Biochemist: The target is phosphoribosyl-ATP pyrophosphatase from Listeria monocytogenes serotype 4b: MLNDLYEEIKLRKTQPREGSYTNYLFDKGLDKILKKVGEEATEVVIAAKNNEQELIAEVSDLTYHLLVLLAEQNIPLSKIQAELQNREGKLSTTRDRKEINDL

The starting antibody Fv, numbered sequentially along each chain, is: VH: EVQLVQSGAEVKKPGASVKVSCKASGYNIANYITHWVRQAPGQGLEWIGGILLLLDILIYRRKFQGRVTMTADTSTSTVYMELSSLRSEDTAVYYCARAHSKRLDYWGQGTLVTVSS VL: DVQVTQSPSSLSASVGDRVTITCRSSQSLSNGFGRQRLSWYLHKPGKAPQLLIYEASNRASGVPDRFSGSGSGTDFTLTISSLQPEDFATYYCMQIDDFQPTFGQGTKVEIK

Every structure, gain, loss and neutral effect here is a computational estimate, not a measurement.

The first mutant combines heavy-chain H100R with light-chain R37E and F99Y. What happens?

Structural biologist: Originally, H100 grazes target N51 and E54, R37 forms salt bridges with target E39 and E40, and F99 rests against target E39, T42 and E43. The combination is predicted to weaken binding. R100 pairs with E54 and Y99 adds hydrogen bonds, but E37, although paired with target K36, faces two glutamates. That repulsion may dominate.

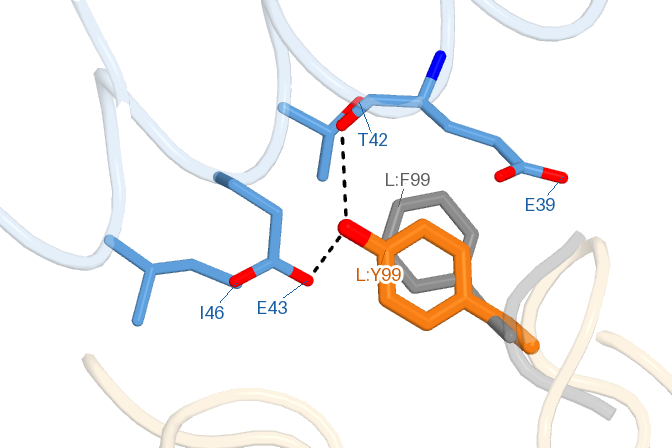
Light-chain F99Y near target E39, T42 and E43, with the old side chain gray, the new orange and target residues blue. Each close-up shows one of several predicted models, with close polar atoms joined by dashes; only those that persist from model to model count as bonds in the text.

Biochemist: What about light-chain N31D?

Structural biologist: The asparagine hydrogen-bonds to target K36, E40 and D61. The calculation disfavors its replacement. Aspartate loses those bonds and is probably repelled by D61.

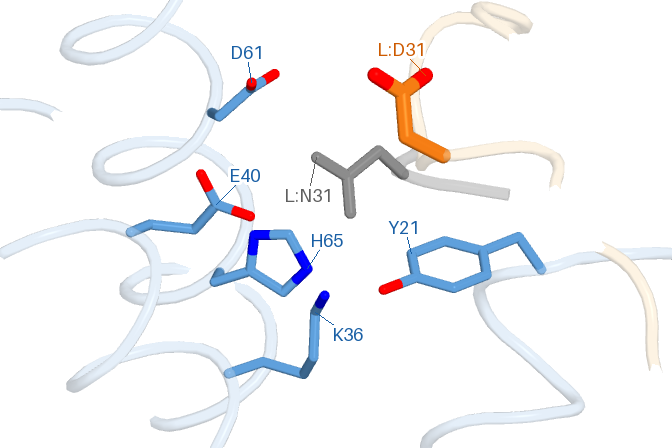
Light-chain N31D near target K36, E40 and D61.

Biochemist: And light-chain S30G?

Structural biologist: Serine lies against target Y21 and hydrogen-bonds to it through the backbone. The mutation is predicted to be beneficial, so this becomes the working design. Glycine hardly reaches Y21, so contacts don't explain the gain; extra backbone freedom might.

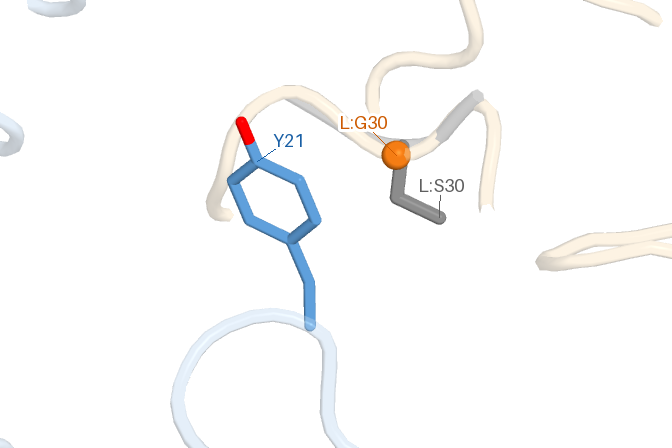
Light-chain S30G beside target Y21.

Biochemist: From there, how do light-chain G30I and N31F fare?

Structural biologist: G30 skims target Y21, while N31 bonds to target K36, E40 and D61. The pair gives a predicted loss. Neither replacement makes much contact, suggesting that bulky hydrophobic groups fit poorly here.

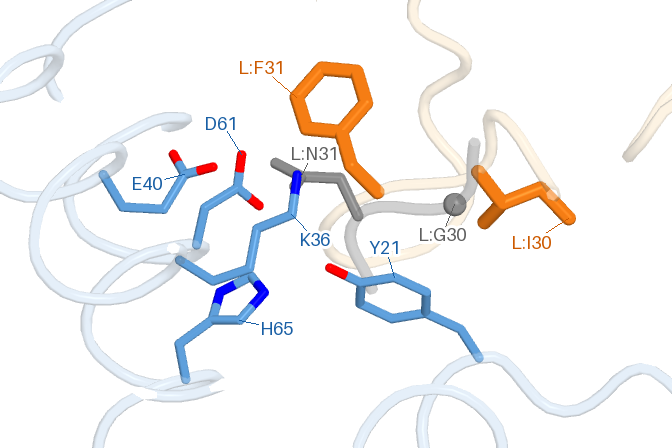
Light-chain G30I and N31F near target Y21, K36, E40 and D61.

Biochemist: Suppose light-chain N31G removes that same hydrogen-bonding side chain?

Structural biologist: That is predicted to be neutral, and the working design keeps asparagine. Glycine only brushes target Y21, so the bonds seem dispensable, with added charge or bulk perhaps the real problem.

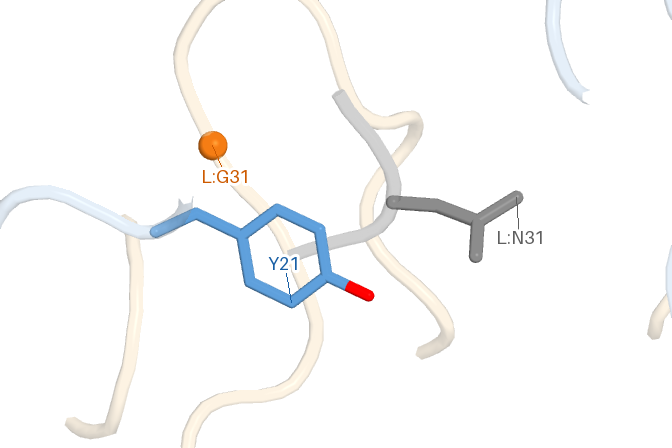
Light-chain N31G near target Y21, with the old binder laid onto the new pose.

Biochemist: And light-chain N31G together with F99H?

Structural biologist: N31 has those same bonds, and F99 contacts target E39, T42 and E43. Predicted binding is essentially unchanged, and neither mutation is kept. Glycine again loses the bonds. Histidine stays against E39 and T42 and hydrogen-bonds to E43, apparently an even trade.

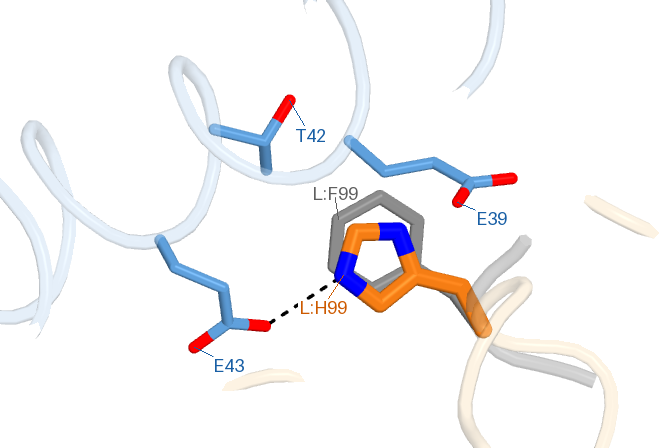
Light-chain F99H with target E39, T42 and E43.

Biochemist: What of heavy-chain I57M with light-chain G30S and F99H?

Structural biologist: I57 and G30 lightly contact target T42 and Y21, respectively, and F99 sits as before. This mutant is predicted to destabilize the complex. Methionine finds no lasting partner, serine grazes Y21, and histidine bonds to target E43. Undoing the favorable glycine plausibly contributes.

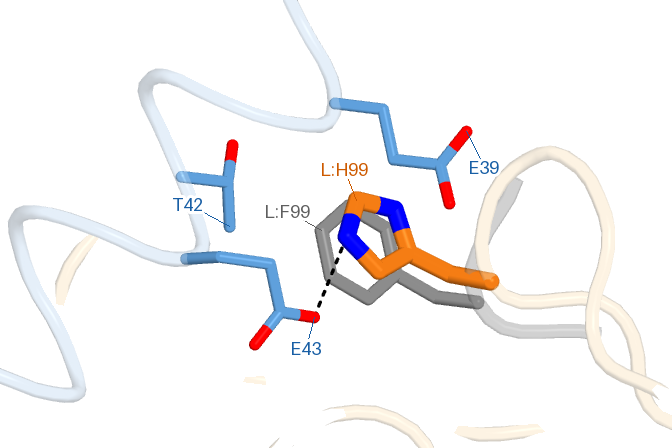
Light-chain F99H beside target E39, T42 and E43.

Biochemist: How does light-chain R35Y do?

Structural biologist: Arginine forms salt bridges with target E58 and D61. Replacing it is predicted to be deleterious. Tyrosine makes no persistent contact, and this acidic patch probably needs a positive partner.

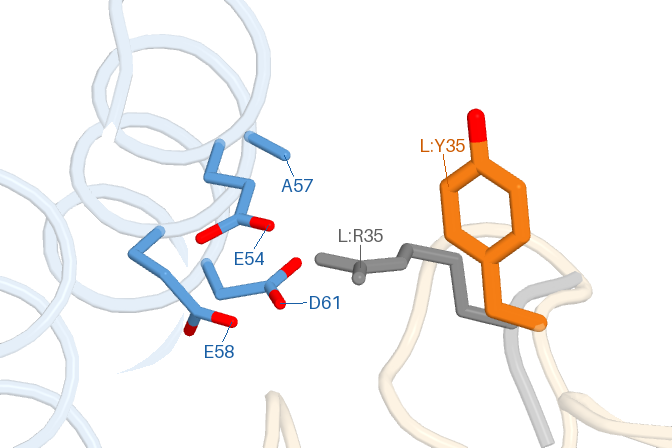
Light-chain R35Y near target E54, A57, E58 and D61.

Biochemist: What about heavy-chain Y32H with light-chain G30S?

Structural biologist: Y32 leans on and hydrogen-bonds to target N50, while G30 skims target Y21. The result is a predicted loss. Histidine preserves both interactions and serine settles against Y21, so these contacts don't explain it, though serine was already the less favored residue.

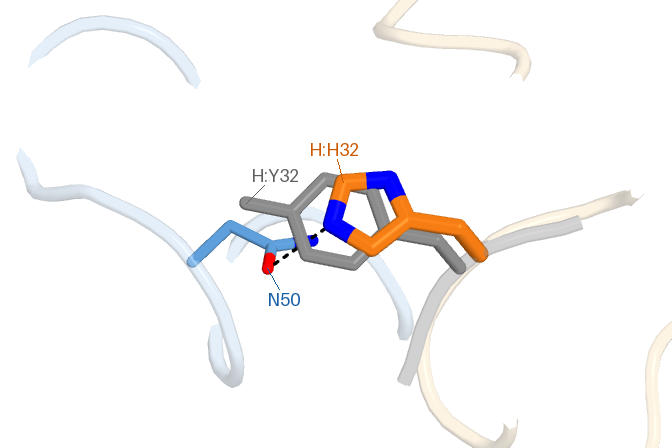
Heavy-chain Y32H beside target N50.

Biochemist: And light-chain G30S with N31G?

Structural biologist: G30 has its faint contact with target Y21, and N31 its bonds to target K36, E40 and D61. Binding is predicted to weaken. Both new residues merely brush Y21. Since N31G alone is neutral, serine is the likely cause.

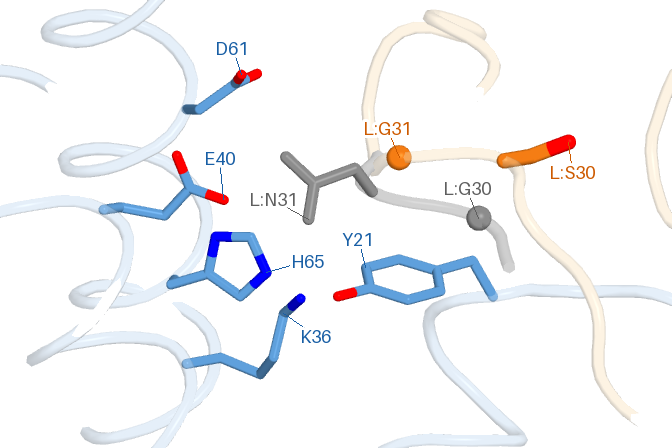
Light-chain G30S and N31G near target Y21, K36, E40 and D61.

Biochemist: What if heavy-chain Y32H and I33F accompany light-chain G30S?

Structural biologist: The old residues meet target N50, I46 and, marginally, Y21. This combination is predicted to be neutral and isn't carried forward. The replacements keep those partners. Because the same mutant without I33F is disfavored, phenylalanine appears to compensate, perhaps by covering hydrophobic I46 better.

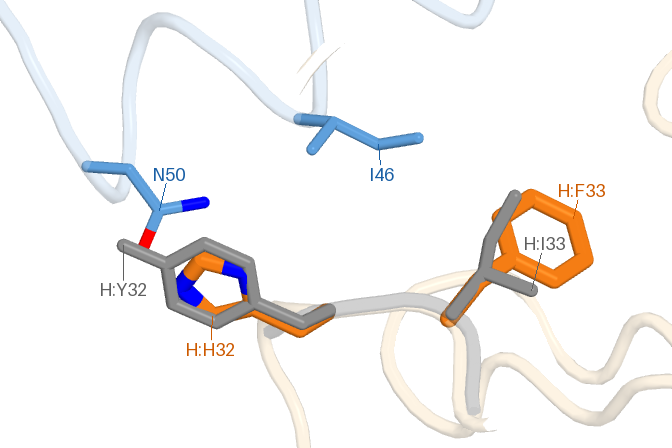
Heavy-chain Y32H and I33F with target I46 and N50.

Biochemist: How about heavy-chain N31M and L54D with light-chain D98E?

Structural biologist: Heavy-chain N31 contacts target K49 and N50, L54 lies against target V45 and K49, and D98 pairs with target K35. There is a slight predicted loss. Methionine keeps its partners and E98 pairs with target K32, but D54 loses steady contact. Giving up leucine's hydrophobic packing may be the cost.

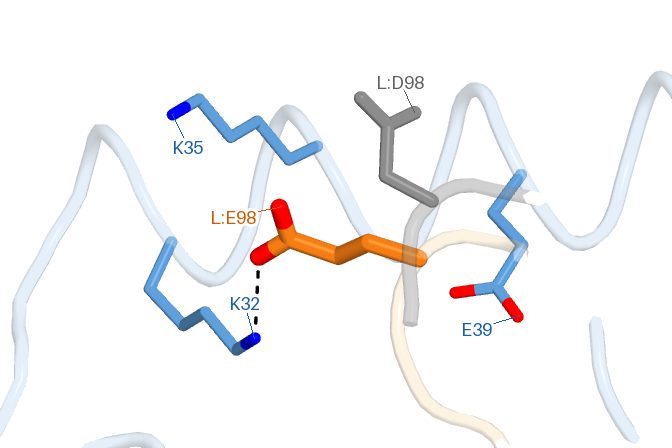
Light-chain D98E near target K32, K35 and E39.

Biochemist: And heavy-chain H100N with light-chain R35P?

Structural biologist: H100 rests on target E54, and R35 bridges target E58 and D61. The calculation strongly disfavors this mutant. Asparagine hydrogen-bonds to E54, while proline touches D61 without any salt bridge. Lost charge and a constrained loop could both matter, though the mutations aren't separated.

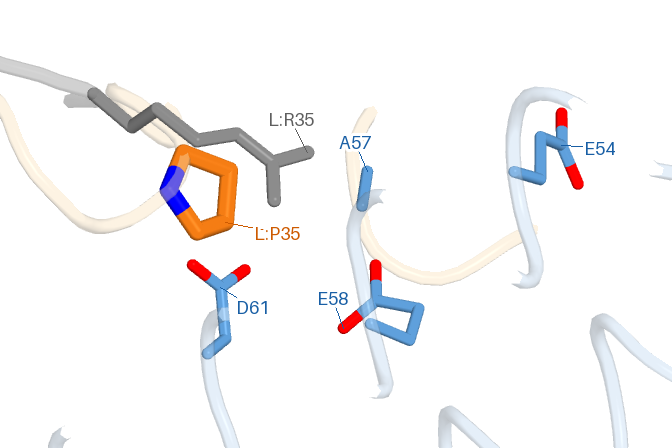
Light-chain R35P near target E54, A57, E58 and D61.

Biochemist: What happens with heavy-chain Y32H plus light-chain F33Y and F99H?

Structural biologist: Y32 bonds to target N50, F33 nestles against target L5 and Y64, and F99 meets target E39, T42 and E43. Together the mutations are predicted to strengthen binding, and all join the working design. H32 retains N50, Y33 keeps its packing and hydrogen-bonds to target E8, and H99 bonds to E43. Light-chain N31 also shifts toward target G19, S20 and Y21. The new hydroxyl may help, but no mutant isolates it.

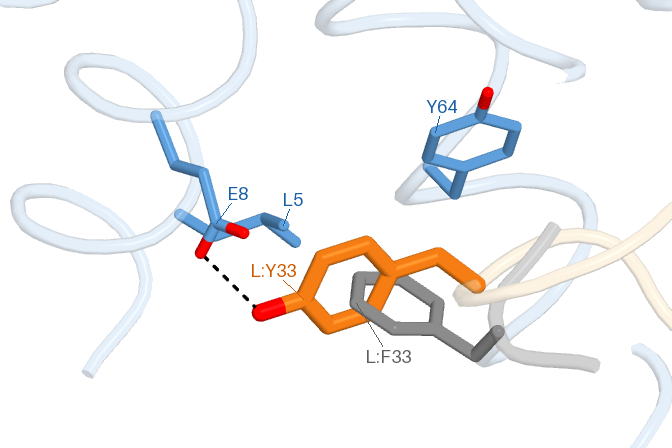
Light-chain F33Y with target L5, E8 and Y64.

Biochemist: On that background, what about heavy-chain I33F and light-chain G34V?

Structural biologist: I33 contacts target I46, while G34 scarcely reaches target Y21 and Y64. The pair is predicted to stabilize the complex, and both enter the working design. Phenylalanine stays on I46, and valine fits against target Y21, Y64 and H65. Better nonpolar packing at either site could account for it.

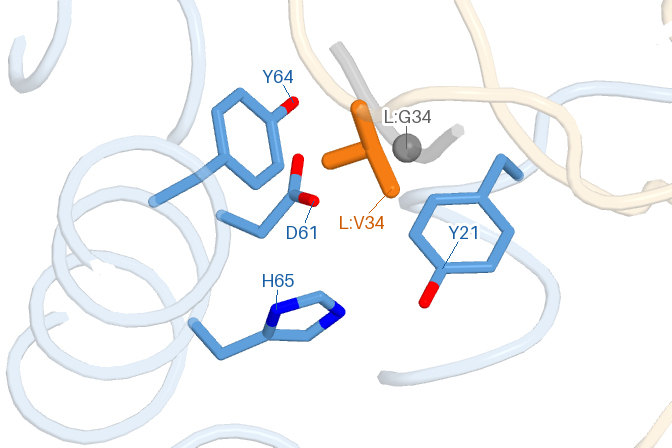
Light-chain G34V near target Y21, Y64 and H65.

Biochemist: And heavy-chain H32L and K102H with light-chain H99L?

Structural biologist: H32 bonds to target N50, K102 forms salt bridges with target E39 and E40, and H99 contacts target E39 and T42. The set is predicted to be deleterious. L32 loses N50, H102 exchanges the bridges for a hydrogen bond to target E58, and L99 keeps its packing but loses a backbone bond to E39. The lost polar interactions may be responsible.

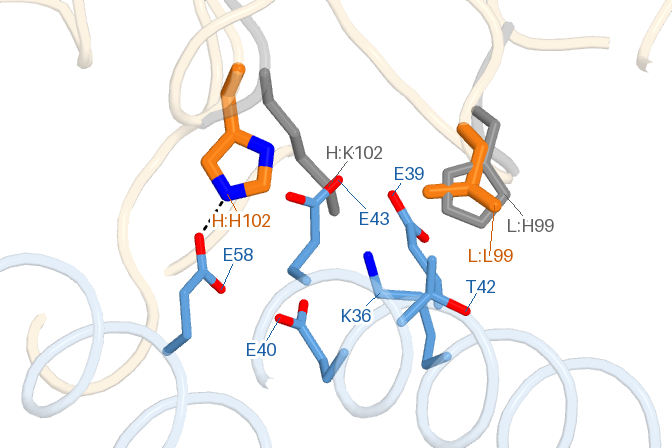
Heavy-chain K102H and light-chain H99L near target E39, E40, T42, E43 and E58.

Biochemist: Which design ranks highest overall?

Structural biologist: The one carrying heavy-chain Y32H and I33F with light-chain S30G, F33Y, G34V and F99H. It shows a large predicted gain over the start, with a confidently modelled interface: VH: EVQLVQSGAEVKKPGASVKVSCKASGYNIANHFTHWVRQAPGQGLEWIGGILLLLDILIYRRKFQGRVTMTADTSTSTVYMELSSLRSEDTAVYYCARAHSKRLDYWGQGTLVTVSS VL: DVQVTQSPSSLSASVGDRVTITCRSSQSLGNGYVRQRLSWYLHKPGKAPQLLIYEASNRASGVPDRFSGSGSGTDFTLTISSLQPEDFATYYCMQIDDHQPTFGQGTKVEIK

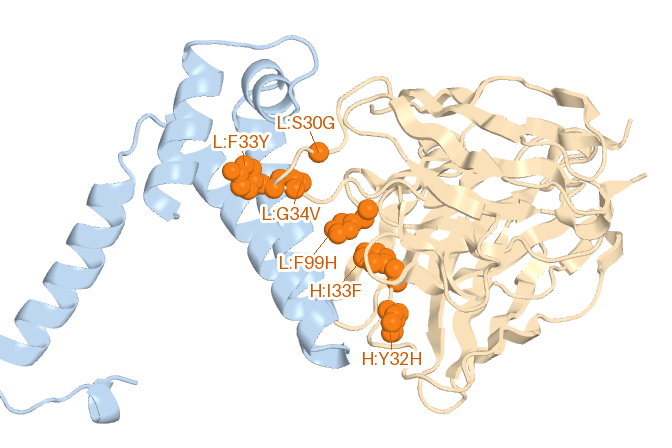
The final complex, with the target pale blue, the binder pale orange and side chains that differ from the start as orange spheres.

Biochemist: So what does this target want from a binder?

Structural biologist: The predictions favor positive side chains facing its acidic helices. Light-chain R35 and R37 and heavy-chain K102 together engage target E39, E40, E54, E58 and D61, with the clearest evidence for R35. Nearby, light-chain D97 and D98 complement target K32 and K35.

They also favor hydrophobic cover: heavy-chain F33, L52, L54 and L55 over target T42, V45 and I46, and light-chain V34 against target Y21, Y64 and H65. Rings that can hydrogen-bond suit heavy-chain 32, beside target N50, and light-chain 33, beside target E8. Light-chain 30 does best as glycine, while light-chain 99 accepts phenylalanine or histidine.

The calculations argue against replacing light-chain R35 or putting aspartate at light-chain 31. Less certainly, because the evidence comes from combined mutations, they discourage bulk at light-chain 30 and 31 and acidic residues at light-chain 37 or heavy-chain 54.